Researcher: A phenylalanine near the end of the target chain sits among leucines and isoleucines on a largely helical site. The target is a metal-sensitive transcriptional repressor from Chloroflexota.

Its sequence, possibly one domain of the protein: MSTGVRPLAPERRDEVLRRLRRIEGQVRGIQRMVAEGRDCRDIVHQIAAIRQALASANSVVLECYAQHCLNDAENCRAETINELIELFKDAC

The starting minibinder: SPSPLSEKQKKALKDYAVELLKKVSDHKNAQEFFLEMLRGMQAIYNAKDKKEAEAVIERMTKKEAEIVKDDKELVKAVKEFKEAVLKVVKS

Predicted starting complex, target first:
């Protein structure tokens, strides 16, 4: 087993997959809106909703990464904290 | 989603959070502090109204101050952060 792999815990994995499946459905909905010639403003609003859903899912993944760092101090150095902060900017 | 906070308010909260996280980054408990901040920000964004968001801010910053209680400058920074983000939420 690779010591460099930081997988999601089972319950977090299931949560992220559930959120991603919802997002997939939203994307398919946008595809239909485009094909049907829906108003561009409606499409922009739906894209904004997807961006928010992705940010929320990303924050769950980031929490898992941060928890791995806390639980395994040997693998969490000062440069890792700076990486977490940069990821926080994109996740929140 | 019926968030009580505008995108502008969310960005301001994030900017304040990043600033504080950088100040704490060299502290022995920086990882625990980071996790508390992340969980707190998630809870603020998911709050049903501004009163709930304010309650989350109060709880989060109390825990943050405790995490860095050995460093008076960081405790002061947490207090300043609390005041700034409460002002943003109330605006």
């Amino acid at each position: 087993m690779s010591t460099g792999v930081r997988p999601l815990a089972p319950e977090r994995r299931d949560e992220v997959l559930r959120r991603l499946r919802r997002i997939e459905g939203q994307v398919r909905g946008i595809q239909r809106m485009v094909a049907e010639g829906r108003d561009c403003r409606d499409i922009v609003h739906q894209i904004a909703a997807i961006r928010q859903a992705l940010a929320s899912a990303n924050s769950v993944v980031l929490e898992c990464y941060a928890q791995h760092c806390l639980n395994d101090a040997e693998n969490c150095r000062a440069e890792t904290i700076n990486e977490l902060i940069e990821l926080f900017k994109d996740a929140c | 989603s019926p968030s009580p906070l505008s995108e502008k308010q969310k960005k301001a909260l994030k900017d304040y959070a990043v600033e504080l996280l950088k100040k704490v980054s060299d502290h022995k408990n920086a990882q625990e502090f980071f996790l508390e901040m992340l969980r707190g920000m998630q809870a603020i964004y998911n709050a049903k109204d501004k009163k709930e968001a304010e309650a989350v801010i109060e709880r989060m910053t109390k825990k943050e101050a405790e995490i860095v209680k050995d460093d008076k400058e960081l405790v002061k920074a947490v207090k300043e952060f609390k005041e700034a983000v409460l002002k943003v939420v109330k605006s």

How do they meet?

Modeller: That phenylalanine, target F88, touches binder A17, V18 and L21 from helix 1, and F34, M37, L38 and M41 from helix 2. Nearby, binder R39 forms a salt bridge with target E63. The structures and every effect on binding described here are computed predictions, not measurements.

Researcher: What does F to L at position 34 of the binder do?

Modeller: It is expected to reduce affinity. The ring lies against target L62, A66, L84, I85 and F88, whereas leucine keeps only L84 and I85, probably because it is too small to span the pocket. Binder K22 and Q31 lose contacts too.

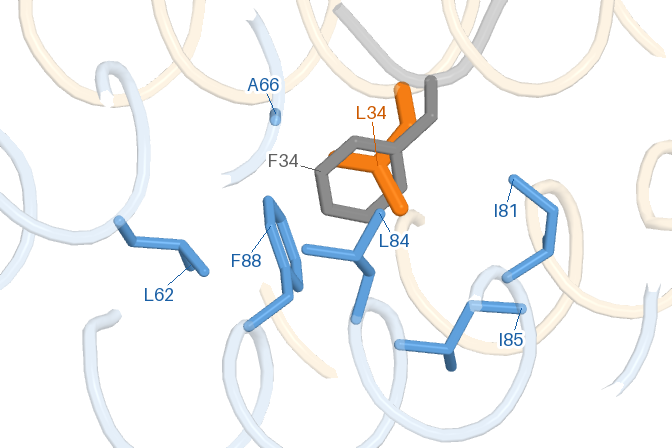
F to L at position 34, with the old side chain gray, the new one orange, and target residues including L62, L84 and F88 blue. In every panel, a dashed line is a polar contact in that particular model; the discussion ignores those that don't recur across predictions.

Researcher: And Q to T at position 31 with L to V at position 35, both in helix 2?

Modeller: Predicted affinity hardly moves, so the starting design remains the incumbent. Threonine gains target L70 but gives up I81 and a hydrogen bond to the C76 backbone. Valine rests against target A66, which leucine only grazed. Gains and losses may cancel.

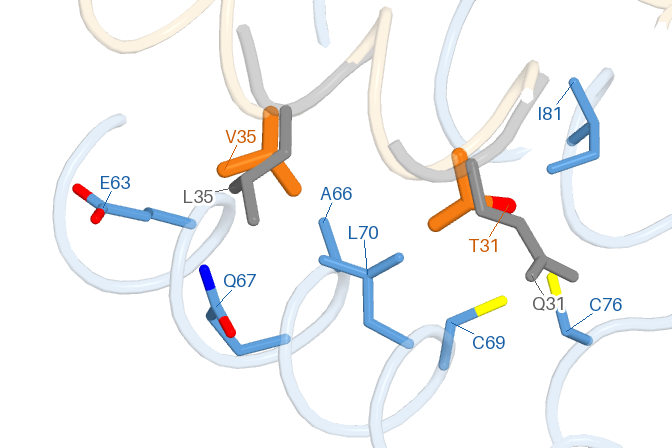
Q to T at position 31 and L to V at position 35, with target A66, C69, L70 and C76.

Researcher: In helix 1, what about K to E at position 14 with L to F at position 21?

Modeller: This mutant is predicted to bind far worse. Binder K14 hydrogen-bonds to the backbone of target K89 and C92, and L21 touches target I85 and F88. The mutant cannot be placed reliably, so it offers no contacts to compare. Charge reversal or crowding could be responsible.

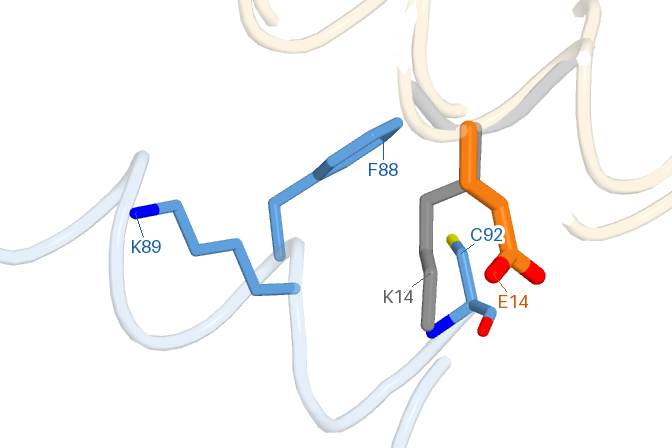
K to E at position 14, with the mutant laid onto the earlier design's pose beside target F88, K89 and C92.

Researcher: What about Q to L at position 31?

Modeller: It is expected to enhance affinity, and this mutant becomes the incumbent. Leucine gives up the hydrogen bond to target C76, keeps C69 and I81, and adds L70. Binder L35 also settles against target E63, A66 and Q67. This greasy patch seems to suit a nonpolar side chain better than an amide.

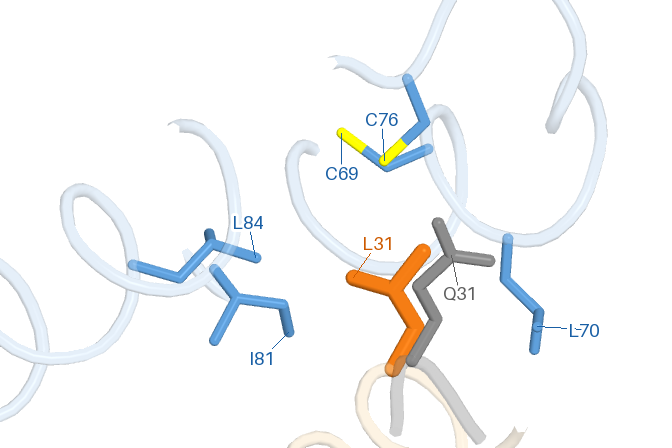
Q to L at position 31, with target C69, L70, C76 and I81.

Researcher: And F to H at position 34?

Modeller: Predicted affinity falls sharply. No dependable placement emerges, so histidine's contacts are unknown. Burying a polar ring among the hydrophobic target residues that surround phenylalanine is plausibly costly.

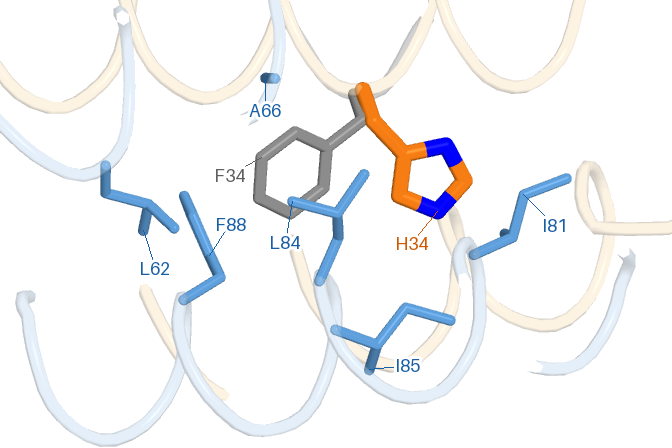
F to H at position 34, with target L62, L84, I85 and F88.

Researcher: How about K to Y at position 10 with Q to K at position 42?

Modeller: The mutant performs about like the incumbent in silico and is not kept. Position 10, in helix 1, only brushes the target with either residue. In helix 2, lysine exchanges glutamine's hydrogen bond to target S59 for a salt bridge with E63, perhaps an even trade.

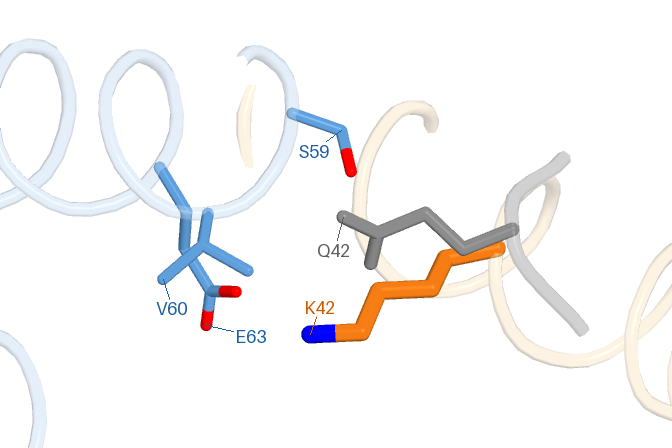
Q to K at position 42, with target S59, V60 and E63.

Researcher: What follows from F to I at position 34 with L to V at position 35?

Modeller: This is expected to be a weaker binder. Isoleucine reaches only target I81 and L84, leaving most of the ring's partners behind, and valine loses target E63. Both are smaller, beta-branched residues less suited to helices, so either could contribute.

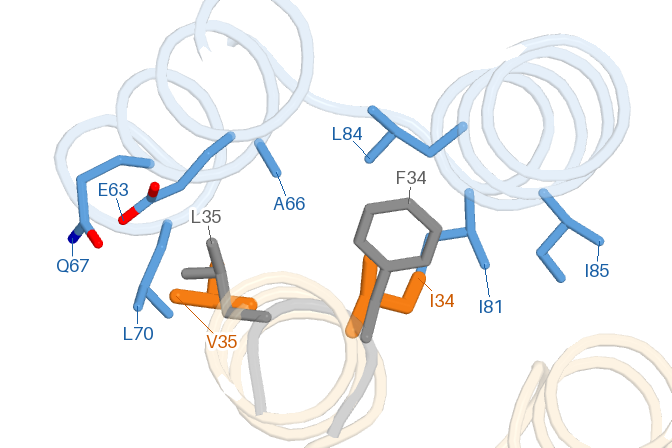
F to I at position 34 and L to V at position 35, with target E63, A66, I81 and L84.

Researcher: And Q to F at position 42?

Modeller: It underperforms in silico. The ring lies against target S56 and S59 but cannot make glutamine's hydrogen bond to S59, and binder L35 loses target L70. This serine-lined surface apparently favors a polar partner.

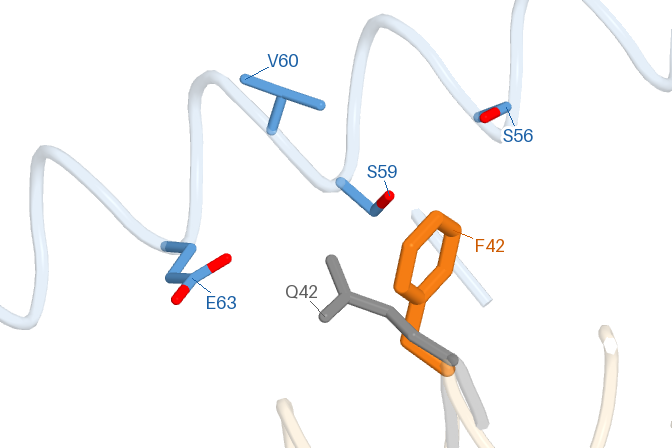
Q to F at position 42, with target S56, S59, V60 and E63.

Researcher: What about F to Y at position 34 with L to F at position 38?

Modeller: The pair is expected to reduce affinity. Tyrosine gains a hydrogen bond to the backbone of target L84 but loses L62. Binder F38 keeps leucine's partners and adds target S59, while binder Q42 loses its hold on that serine. Extra bulk may disturb the fit, though the two mutations' effects cannot be separated.

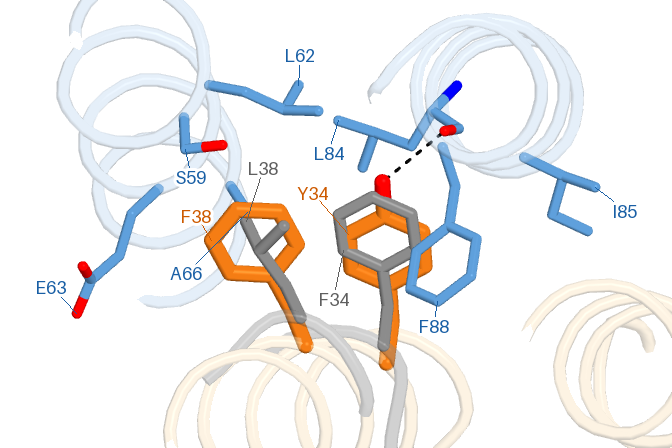
F to Y at position 34 and L to F at position 38, with target S59, L62, L84 and F88.

Researcher: And F to L at position 34 with M to I at position 41?

Modeller: Predicted affinity falls. Leucine again retains only target L84 and I85, and isoleucine merely skims target F88, where methionine made firm contact. Given its earlier result alone, the mutation at 34 may be explanation enough.

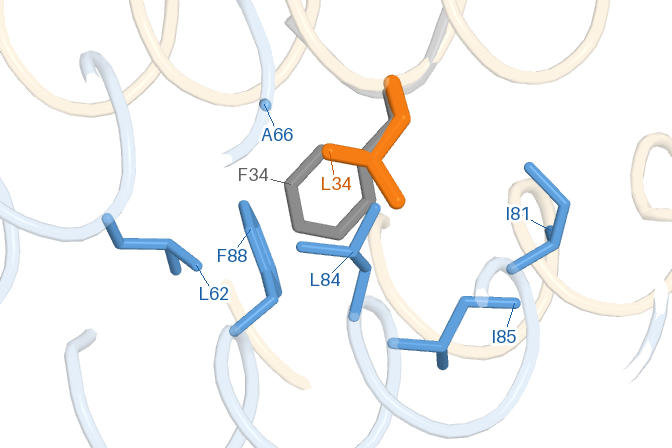
F to L at position 34, with target L62, A66, L84, I85 and F88.

Researcher: How does P to K at position 2 fare with F to L at position 34?

Modeller: That mutant is predicted to bind worse. Position 2 lies in a loop and makes no lasting target contact either way. Leucine loses target L62, A66 and F88, and binder L35 slips off A66 and L70, so the underfilled pocket is the likelier cause.

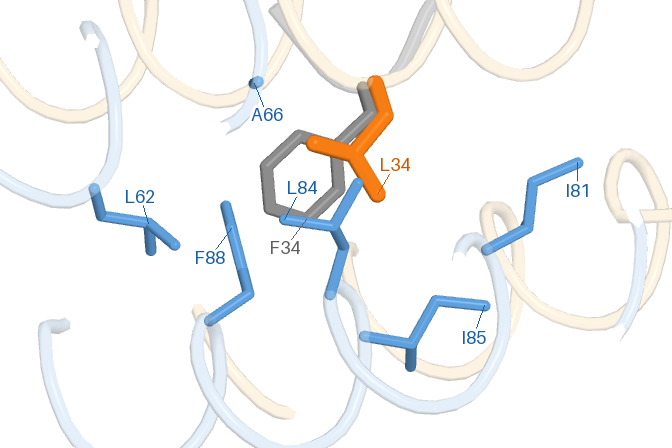
F to L at position 34, beside target L62, A66, I81 and F88.

Researcher: What about E to I at position 7 with Y to R at position 45?

Modeller: It outperforms the incumbent in silico, and both mutations carry forward alongside L31. In helix 1, glutamate only grazes target Q52, and isoleucine has no steady partner. In helix 2, tyrosine leans on target C92, whereas arginine meets S56 and hydrogen-bonds to the A91 backbone. Binder Q42 also gains a hydrogen bond to target E63. Arginine's long reach to a backbone oxygen may explain the gain, but neither mutation appears alone.

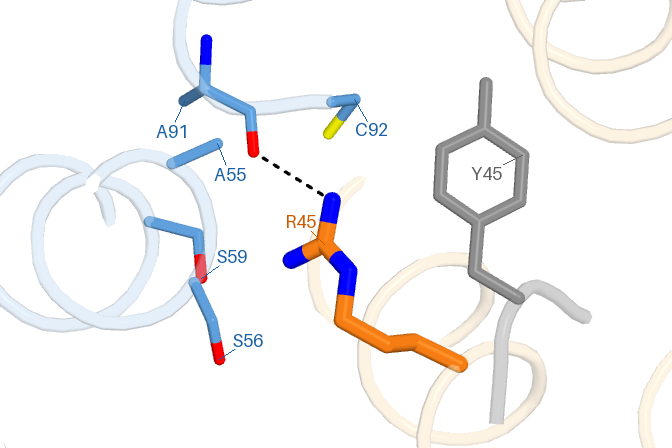
Y to R at position 45, with target S56, A91 and C92.

Researcher: And Q to T at position 42?

Modeller: The result is expected to be a weaker binder. Glutamine hydrogen-bonds to target S59 and E63, while threonine scarcely reaches S59. Binder L35 and R45 also lose contacts. Threonine is polar but probably too short.

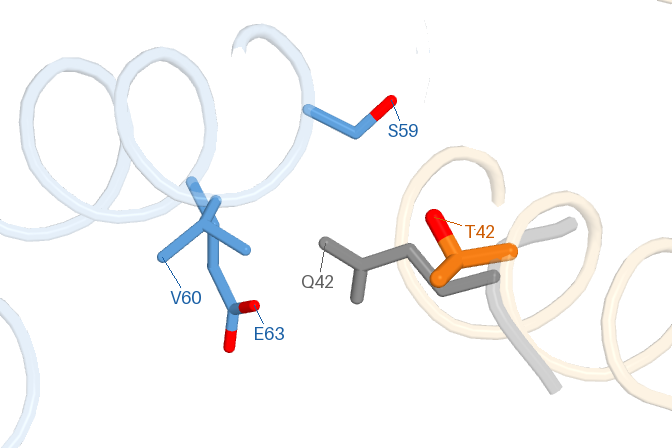
Q to T at position 42, with target S59, V60 and E63.

Researcher: What happens with L to E at position 31 and M to A at position 41?

Modeller: Predicted affinity falls. Glutamate keeps target C69 and L70 and forms a salt bridge with R77, but loses C76. Alanine keeps target F88 but loses C92. A charge on a greasy patch, the shorter side chain at 41, or both may outweigh the new bridge.

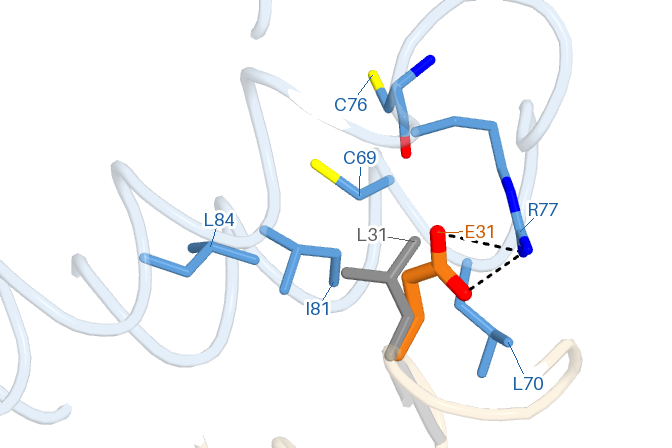
L to E at position 31, with target C69, L70, C76 and R77.

Researcher: How about V to A at position 24 with Q to R at position 42?

Modeller: It is predicted to bind about as well, and the incumbent stays. Position 24, in helix 1, has no stable target contact before or after. Arginine keeps the hydrogen bond to the target S59 backbone, touches V60 and pairs with E63, but approaches target R12, whose like charge may offset those gains.

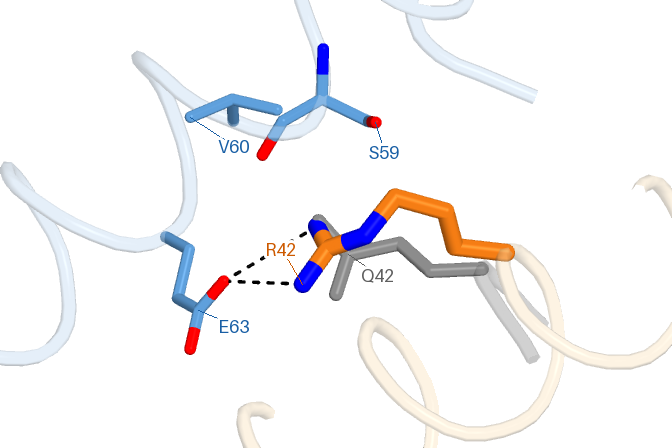
Q to R at position 42, with target S59, V60 and E63.

Researcher: And K to N at position 22?

Modeller: Expected affinity is essentially unchanged, and the mutation is not kept. This helix 1 lysine rests on target I85 close to the positive K89. Asparagine removes the like charge but nearly loses I85, and the two effects may balance.

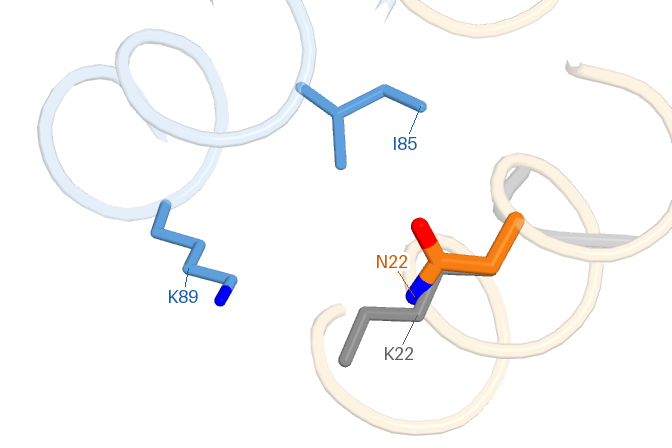
K to N at position 22, with target I85 and K89.

Researcher: Which design comes out best overall?

Modeller: The one with E to I at position 7, Q to L at position 31 and Y to R at position 45. It is predicted to bind far better than the start, with a confidently modelled interface.

Its sequence: SPSPLSIKQKKALKDYAVELLKKVSDHKNALEFFLEMLRGMQAIRNAKDKKEAEAVIERMTKKEAEIVKDDKELVKAVKEFKEAVLKVVKS

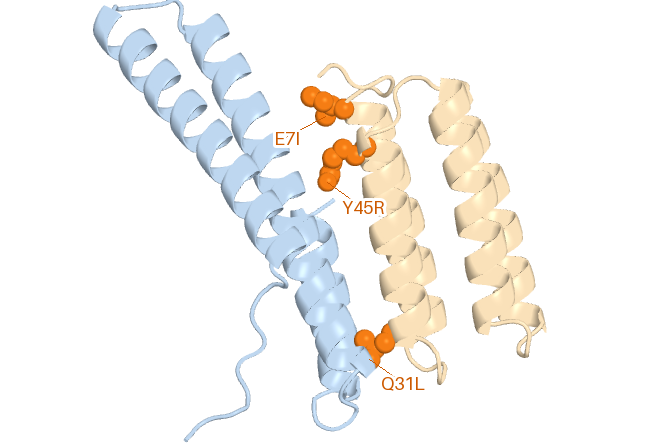
The whole final complex, with the target pale blue, the binder pale orange, and side chains that differ from the start as orange spheres.

Researcher: What does this target want from a binder?

Modeller: The predictions favor a hydrophobic core around target F88 and I85, with phenylalanine at binder position 34 reaching across to target L62 and A66. Every mutant replacing it underperforms in silico. Binder A17, V18, L21, M37, L38 and M41 complete that core, and leucine at 31, with L35 beside it, covers the patch around target C69 and L70.

At the polar edge, they favor long hydrogen-bond donors. Glutamine at 42 serves target S59 and E63, with lysine or arginine apparently tolerated, and binder R39 pairs with E63. Arginine at 45, favored together with isoleucine at 7, joins binder K14 in holding the backbone at the target's end.

They argue against smaller or more polar residues at 34, and short or aromatic ones at 42. Less certainly, since these come in pairs, they also disfavor acids at 14 or 31, added bulk at 21 or 38, and shorter side chains at 41.